The target is the head-tail connector protein from Stenotrophomonas.

Target sequence: MSIPTMMQAKSYLRLIDGDLDAVVILAISAAQAEMDAFIGGDTAALRWPADEDVPGDVTGAALLLLKLHFEESDPERAEQWRAIAQRLLFPYRVASGVKEA

Starting antibody Fv, numbered sequentially along each chain: VH: DVQLQESGPSLVKPSQTLSLTCSVTGDSISSDFWSWIRKFPGNRLEYMGYVYYKGVTVYNPSLKSRISITRDTSKNQYYLDLNSVTTEDTATYYCANDMRGYWGQGTLVTVSA VL: DIVLTQSPATLSVTPGNSVSLSCRASQSIYRRLHWYQQKSHESPRLLIKFISQLDSGIPSRFSGSGSGTDFTLSINSVETEDFGMYFCQQLGAITSTFGGGTKLEIK

This is the structural model for those sequences.
């Protein structure tokens, strides 16, 4: 359904209970929107409808963006993490011409 | 057509700063990843770092605080400064947009007393 | 760091025959792999981007394949201009790494 999934997100953030679920849901939504805006074309959810089909570098980028939207970060470090996420996503941008098999 | 051209000194003394310029034509450096890569004697390649959107830089940890990559978008140029060089920094230095596969011609820099 | 291991180090071939060059990554790199040709005193020439996408102007006798950690550059019917060094690059999140190269030489 989402990228990252709720389970992946909570595992990454080391959250055991549901106390912050509403905040995590908002952070997932923000990360997904940012990722989809960067890659262009069909959204990641349309490209990879099953969780097992999602490339690990796409999941990794989505988790980095999730962390940026969930936590306060030093602005310079945040932009470095965003650059790292975007390098991971670069092969999947519409202009790259790479298609998922 | 995108072209990258390195310029700077071919000889640098140990402990000095190696400074190179990459001039880019055919594309703007204000977006995308613009990098420095070097090739040592013996054909080993090492990725040094890049400058990205908003001037964000990311460096190879092995170069730590010795490296600085900066840019001037009005001149469409970006720069490498490598501090405290030793003879082990002798290499051919390339500027590149490696995500798109664009490379400069390369410039040999020798570090020698 | 992700290590790329290329094999063989040298490959001797008679023009007209086909060859395959191997690049193996120490961990999964998904699609983040380029193949280059580099001749003496020249800059690297991009052949294949993102595993299998032929770059503009590269002859169709070149192709790339693979997934996960095992990648192959294939040259169908090698021509005399194809001799030289070939290396792979993984496009890392922080930095890229490069293979040690395969020298393709005339038999």
């Amino acid at each position: 359904m989402s990228i990252p999934t709720m389970m992946q997100a909570k595992s990454y953030l080391r959250l055991i209970d549901g106390d912050l679920d509403a905040v995590v849901i908002l952070a997932i939504s923000a990360a997904q929107a940012e990722m989809d805006a960067f890659i262009g074309g069909d959204t990641a959810a349309l490209r990879w409808p099953a969780d097992e089909d999602v490339p690990g570098d796409v999941t990794g980028a989505a988790l980095l963006l999730l962390k940026l939207h969930f936590e306060e970060s030093d602005p310079e470090r945040a932009e470095q993490w965003r650059a790292i996420a975007q390098r991971l996503l670069f092969p999947y941008r519409v202009a790259s011409g790479v298609k998922e098999a | 057509d995108v072209q990258l051209q390195e310029s700077g000194p071919s000889l640098v003394k140990p402990s000095q700063t190696l400074s190179l310029t990459c001039s880019v034509t055919g594309d703007s450096i204000s977006s995308d990843f613009w990098s420095w890569i070097r090739k040592f004697p013996g054909n080993r390649l090492e990725y040094m770092g890049y400058v990205y959107y908003k001037g964000v830089t990311v460096y190879n940890p092995s170069l730590k605080s010795r490296i600085s990559i900066t840019r001037d978008t009005s001149k469409n140029q970006y720069y490498l400064d490598l501090n405290s060089v030793t003879t082990e920094d002798t290499a051919t230095y390339y500027c590149a947009n490696d995500m798109r596969g664009y490379w400069g011609q390369g410039t040999l820099v020798t570090v020698s007393a | 760091d992700i290590v790329l291991t290329q094999s063989p180090a040298t490959l001797s071939v008679t023009p007209g025959n086909s060859v395959s060059l191997s690049c193996r990554a120490s961990q999964s790199i998904y699609r983040r792999l380029h193949w280059y040709q580099q001749k003496s005193h020249e800059s690297p020439r991009l052949l294949i981007k993102f595993i299998s996408q032929l770059d503009s102007g590269i002859p169709s006798r070149f192709s790339g394949s693979g997934s996960g950690t095992d990648f192959t550059l294939s040259i169908n019917s090698v021509e005399t201009e194809d001799f030289g060094m070939y290396f792979c690059q993984q496009l890392g999140a922080i930095t890229s790494t490069f293979g040690g190269g395969t020298k393709l030489e005339i038999k």

All structures and binding outcomes here are computed predictions, not measurements.

The first mutant combines heavy-chain Y50→L + light-chain Y30→K. In the starting design, which serves as the parent, heavy-chain Y50 in CDR-H2 lies against target R87, and light-chain Y30 in CDR-L1 covers target P55, G56 and D57. This mutant is predicted to be a much weaker binder than the parent, and the model cannot place it reliably on the target. Losing the broad surface of either aromatic ring could be responsible, but the pairing hides each mutation's share. Neither is kept.

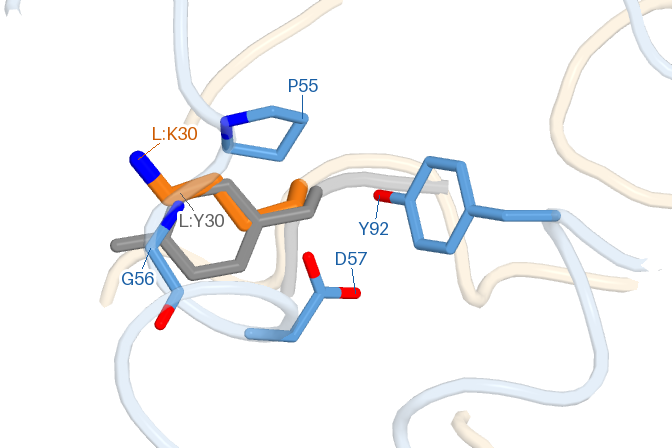
Light-chain Y30→K is overlaid on the parent's pose near target P55, G56, D57 and Y92, with the old side chain gray, the new one orange and target residues blue. Dashes in these pictures mark polar contacts in a single prediction; the text counts only contacts that most of the models share.

Next comes heavy-chain R100→L + light-chain L91→N. Heavy-chain R100 in CDR-H3 rests on target F90, close to the like charge of target R93, while light-chain L91 in CDR-L3 only grazes target R87. With both mutations in place, the binder is predicted to underperform the parent by a wide margin, and the pair is dropped. No dependable binding geometry emerges. Any relief of charge repulsion may be outweighed by lost arginine packing or by the cost of making a hydrophobic position polar.

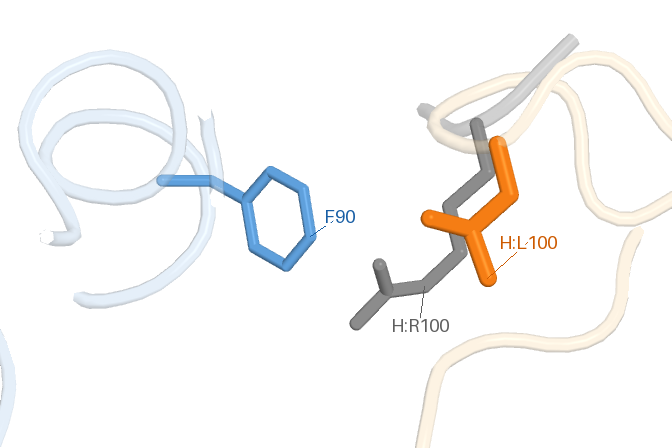
Heavy-chain R100→L is overlaid on the parent's pose beside target F90.

Heavy-chain Y50→N + V56→Q puts amide side chains into CDR-H2, where Y50 contacts target R87 and V56 contacts target E79 and Q80. Introduced into the parent, the pair produces a large loss in predicted binding and is discarded. Its placement is too uncertain to assign new contacts. Asparagine probably cannot replace the flat face that tyrosine offers an arginine, although the glutamine may also contribute.

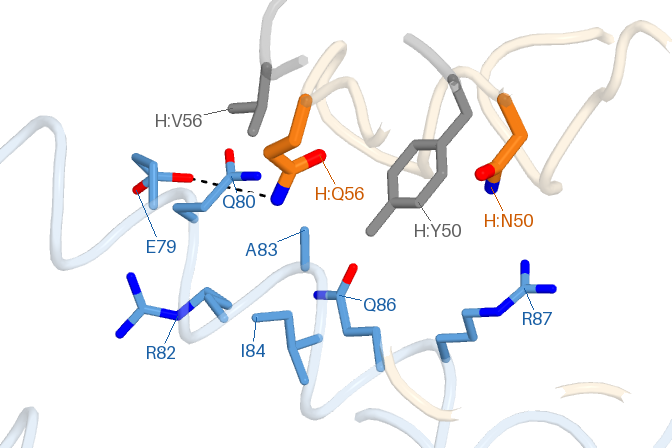
Heavy-chain Y50→N + V56→Q is shown with target E79, Q80, A83, I84 and R87.

Light-chain R31→K changes a CDR-L1 residue that leans on target Y92. In this model, the mutation appears to leave the binder no better or worse at binding the target. Lysine keeps the contact with target Y92, which suggests that another long, positive side chain can serve here without arginine's guanidinium group. With nothing gained, the parent retains arginine.

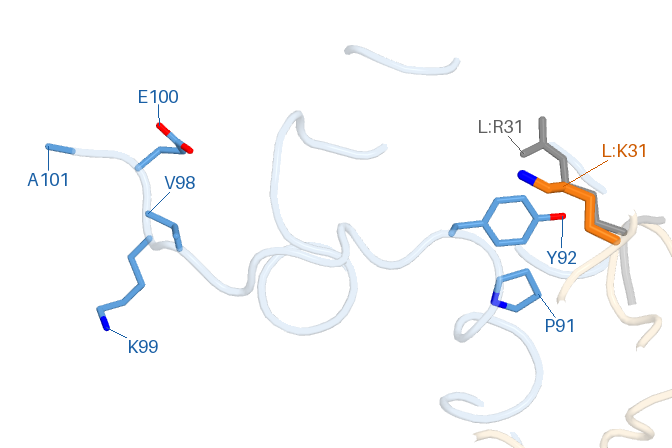
Light-chain R31→K is shown with target P91, Y92 and V98 through A101.

Light-chain A93→H replaces a small CDR-L3 side chain that touches target L88. Its computed effect on binding, relative to the parent, is to reduce it sharply, so alanine stays. The model finds no trustworthy arrangement for the complex. A plausible reading is that the imidazole ring is too bulky or too polar for the space beside the target's leucine.

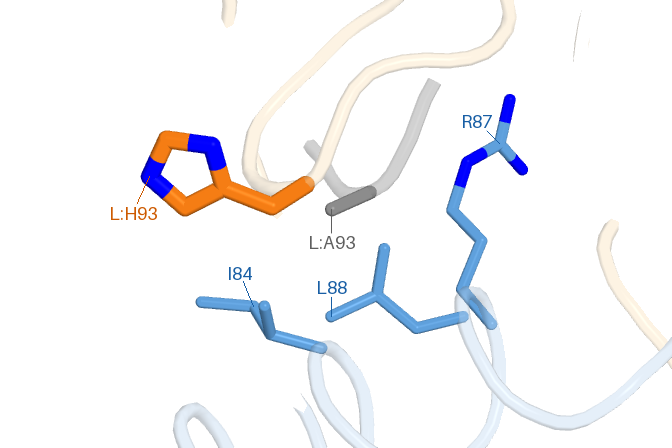
Light-chain A93→H is shown with target I84, R87 and L88.

The next mutant is heavy-chain Y52→E + light-chain S96→Y. Heavy-chain Y52 in CDR-H2 lies over target A83 and Q86 and hydrogen-bonds to the latter, while light-chain S96 in CDR-L3 hydrogen-bonds to target R87. The mutant is expected to be a far weaker binder than the parent and is set aside. Its contacts cannot be read with confidence. Glutamate gives up aromatic packing and tyrosine adds bulk near target R87, so either could do harm.

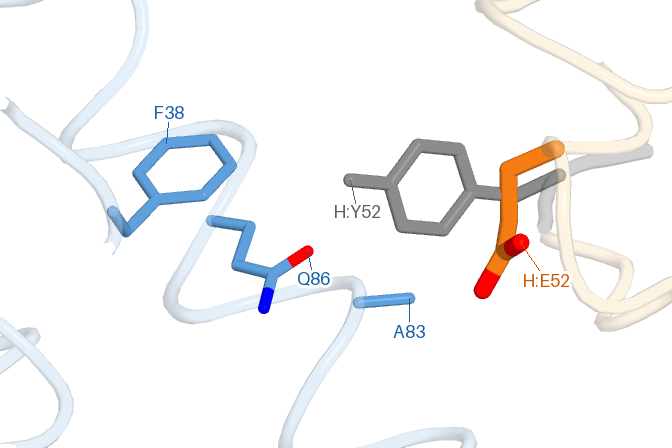
Heavy-chain Y52→E is overlaid on the parent's pose near target F38, A83 and Q86.

Light-chain R32→N alters a CDR-L1 arginine that forms a salt bridge with target D57 and stretches along target L88 and P91. With asparagine in place, the modelled binder falls far short of the parent, which remains unchanged. No reliable docking is found. A short, neutral amide presumably supplies neither the charge to pair with the aspartate nor the reach to cover the hydrophobic residues.

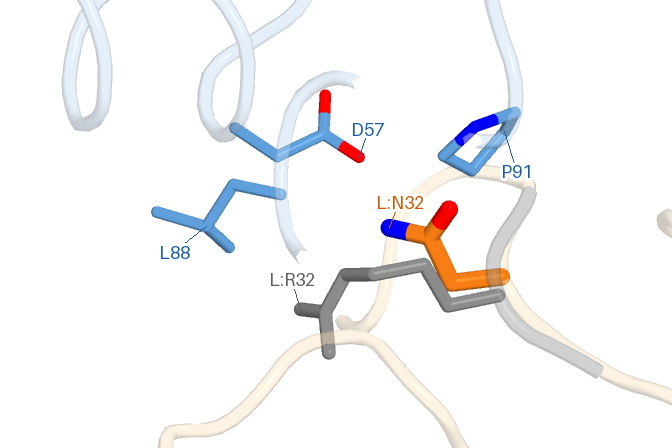
Light-chain R32→N is overlaid on the parent's pose near target D57, L88 and P91.

Light-chain S96→Y now appears alone, replacing the serine that hydrogen-bonds to target R87. Introduced into the parent, it produces a steep loss in predicted binding and is not kept. The complex is again poorly defined, possibly because the ring crowds the space that target R87 occupies. This mutation could by itself account for the earlier loss with heavy-chain Y52→E, whose own effect remains unknown.

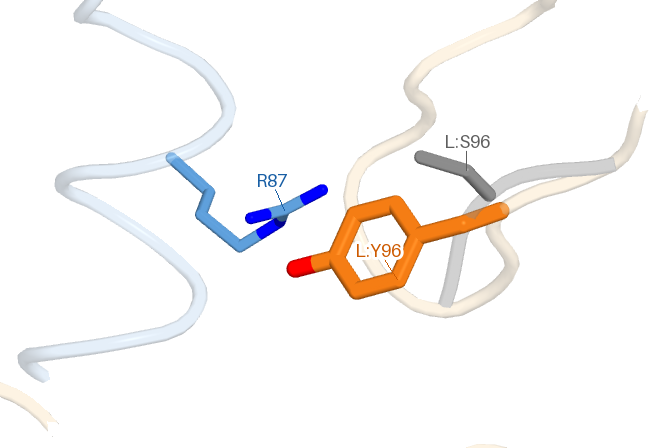
Light-chain S96→Y is overlaid on the parent's pose beside target R87.

Heavy-chain F33→Y + light-chain R31→Y places a tyrosine in each chain. Heavy-chain F33 in CDR-H1 sits against target R87, and light-chain R31 against target Y92. In this model, the pair appears to leave the binder much worse at binding, and the parent stands. There is no credible geometry to inspect. The added hydroxyl might fit poorly near target R87, or the light-chain site might prefer a flexible, positive residue.

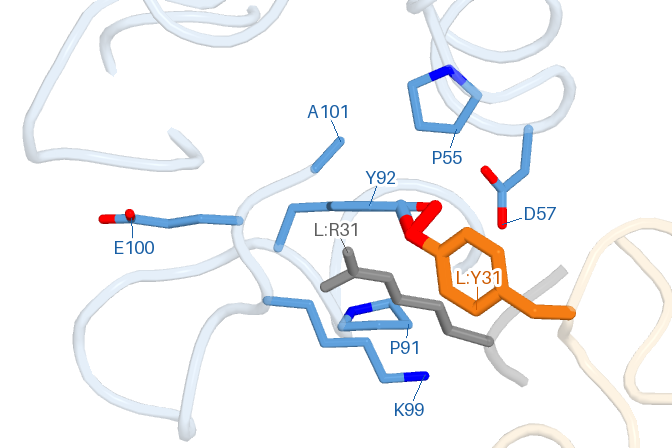
Light-chain R31→Y is shown with target P55, D57, P91, Y92 and K99 through A101.

Light-chain Y30→H exchanges the ring that covers target P55, G56 and D57 for a smaller one. What this does to predicted binding is essentially nothing, so tyrosine is retained. Histidine still touches target P55, and trades target G56 and D57 for packing and a hydrogen bond with target Y92. The new interactions seem to roughly offset those lost.

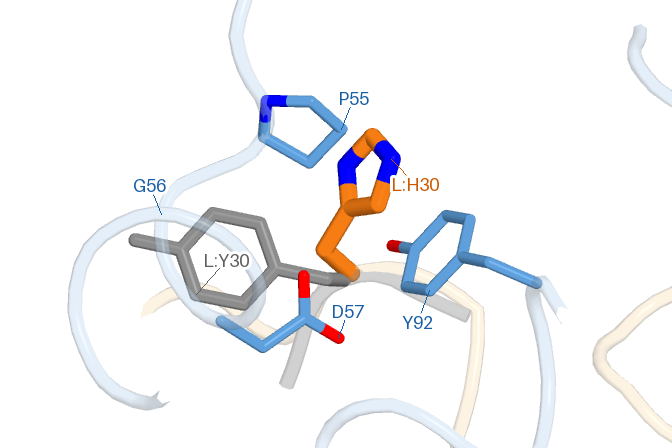
Light-chain Y30→H is shown with target P55, G56, D57 and Y92.

Light-chain A93→P returns to the CDR-L3 alanine beside target L88. This mutant is predicted to be a stronger binder and becomes the new parent. Proline contacts both I84 and L88 on the target helix, although the hydrogen bond from light-chain S96 to target R87 disappears. Unlike histidine, proline is compact and nonpolar, which probably suits this hydrophobic patch. Its ring may also steady the loop by restricting the backbone.

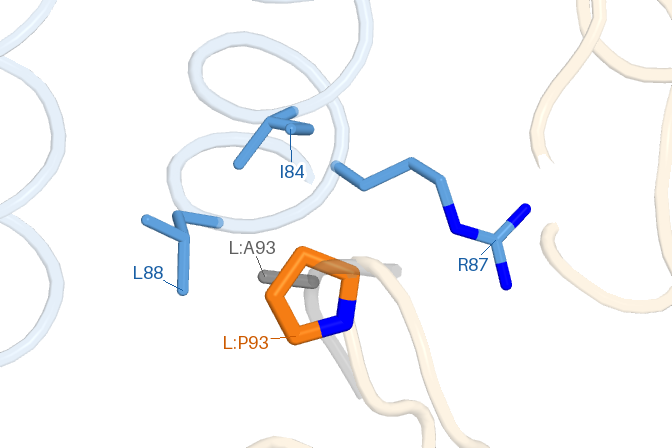
Light-chain A93→P is shown with target I84, R87 and L88.

On that background comes heavy-chain Y50→L + light-chain I94→L. Heavy-chain Y50 now meets target A83 as well as R87, and light-chain I94 in CDR-L3 meets target I84. With both leucines in place, the binder is predicted to underperform the parent badly, and neither is carried forward. Light-chain L94 still reaches target I84, but heavy-chain L50 keeps only target R87. The binder also shifts, and heavy-chain D98 loses its salt bridge to that arginine. Every mutant lacking heavy-chain Y50 has fared poorly, suggesting that its ring helps seat target R87, though none changes this position alone.

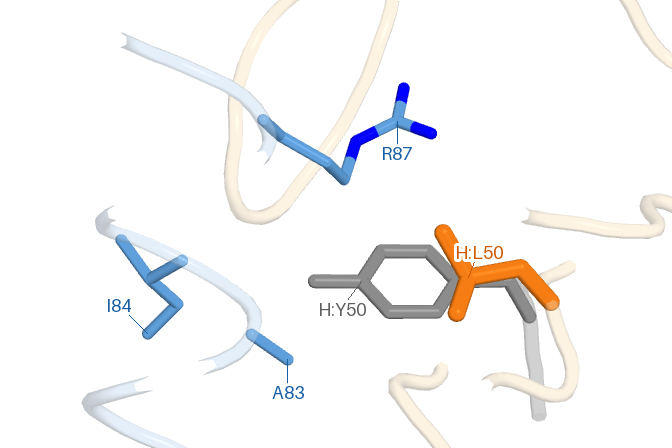
Heavy-chain Y50→L is shown with target A83, I84 and R87.

Heavy-chain V56→T swaps a methyl for a hydroxyl next to target E79 and Q80. Introduced into the parent, it produces no net change in computed binding, and valine stays. Threonine holds the same contacts, probably because it shares valine's branched shape. Elsewhere, heavy-chain R100 is no longer close to target R93, with no evident benefit.

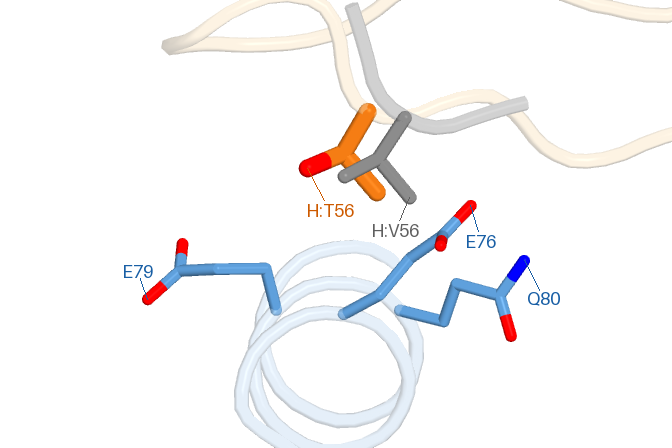
Heavy-chain V56→T is shown with target E76, E79 and Q80.

Light-chain R32→K puts a different positive residue at the site that pairs with target D57 and lies along target L88 and P91. In this model, it appears to leave the binder far worse at binding, and it is rejected. Lysine touches target D57 without a salt bridge and loses the hydrophobic contacts. In the heavy chain, V58 gains contact with target I84 and R100 moves clear of target R93, but F33 and Y50 lose target A83. Together with the asparagine result, this suggests that arginine's reach and flat guanidinium matter here, and that charge alone is insufficient.

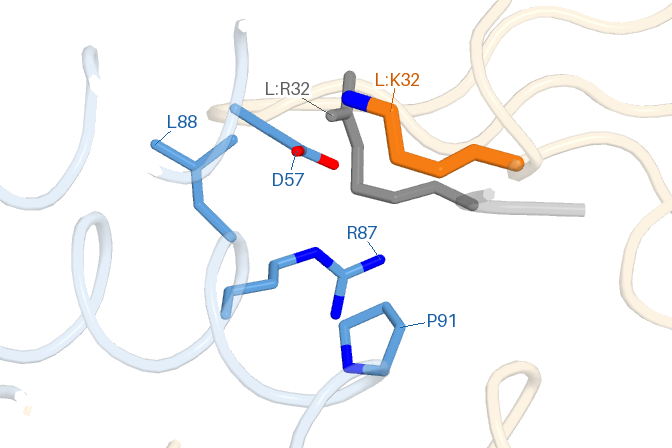
Light-chain R32→K is shown with target D57, R87, L88 and P91.

Heavy-chain F33→V + D98→Y alters CDR-H1 and CDR-H3 together. In the parent, F33 spans target A83, Q86 and R87, and D98 forms a salt bridge with target R87. The pair's predicted effect is to reduce binding greatly, so both mutations are dropped. The model settles on no convincing complex. Removing both an aromatic neighbour and the countercharge of target R87 is a likely cause, but the two effects cannot be separated.

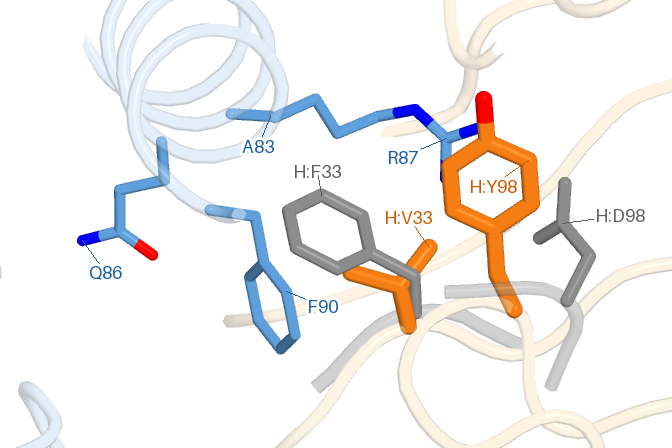
Heavy-chain F33→V + D98→Y is overlaid on the parent's pose near target A83, Q86, R87 and F90.

Heavy-chain Y53→D + V58→I changes CDR-H2, where Y53 only brushes target E79 and V58 has no consistent target contact. This mutant is predicted to be a stronger binder than the parent, and both mutations are kept. Heavy-chain I58 now reaches target Q80 and I84, heavy-chain Y52 gains contact with target R82, and heavy-chain D53 remains at the fringe of target E79. The contacts point toward isoleucine's extra carbon filling a gap, but an indirect contribution from the aspartate cannot be excluded.

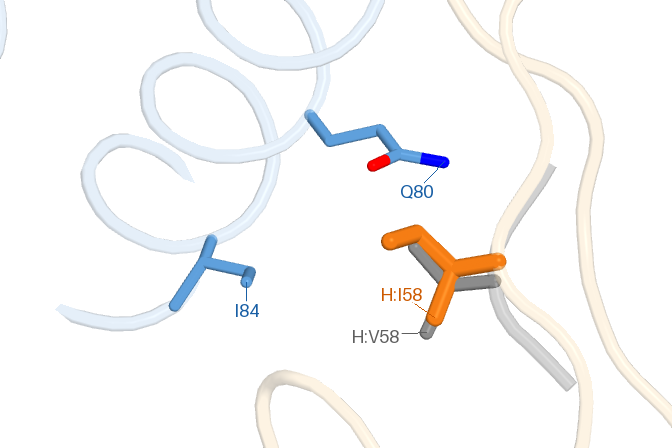
Heavy-chain V58→I is shown with target Q80 and I84.

The best design overall carries light-chain A93→P + heavy-chain Y53→D + heavy-chain V58→I. It is predicted to bind far better than the starting design, with moderate confidence in the modelled interface.

Final sequence: VH: DVQLQESGPSLVKPSQTLSLTCSVTGDSISSDFWSWIRKFPGNRLEYMGYVYDKGVTIYNPSLKSRISITRDTSKNQYYLDLNSVTTEDTATYYCANDMRGYWGQGTLVTVSA VL: DIVLTQSPATLSVTPGNSVSLSCRASQSIYRRLHWYQQKSHESPRLLIKFISQLDSGIPSRFSGSGSGTDFTLSINSVETEDFGMYFCQQLGPITSTFGGGTKLEIK

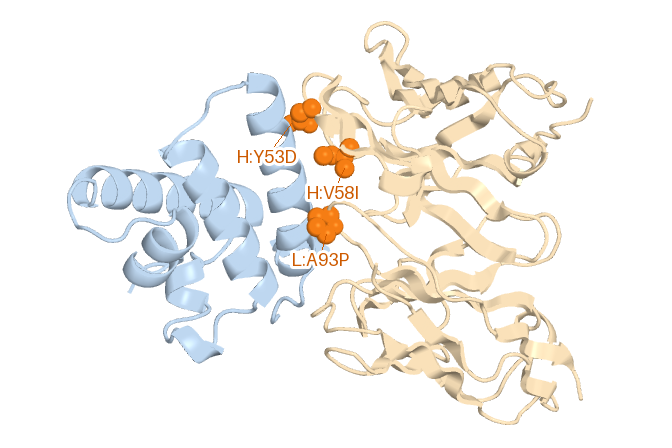
The whole final complex is shown with the target pale blue, the binder pale orange and the side chains that differ from the start as orange spheres.

The predictions favor a binder that surrounds target R87 with aromatic rings at heavy-chain F33 and Y50, a negative charge at heavy-chain D98, nonpolar packing from heavy-chain M99 and a backbone hydrogen bond from light-chain G92. That picture rests on modelled contacts and paired mutations. The case for arginine at light-chain position 32, bridging to target D57 while covering L88 and P91, rests on single mutations. In the final model, heavy-chain Y52 and T57 also hydrogen-bond to target Q86 and Q80, respectively, and heavy-chain K54 forms a salt bridge with target E79.

Around target I84 and L88, the predictions favor modest additions of nonpolar surface: proline at light-chain position 93 and isoleucine at heavy-chain position 58, the latter seen only alongside heavy-chain D53. Similar side chains are tolerated without gain at light-chain positions 30 and 31 and heavy-chain position 56. The changes to avoid are bulky aromatic rings at light-chain positions 93 and 96, loss of the rings or the acid around target R87, and replacement of light-chain R32, even by lysine.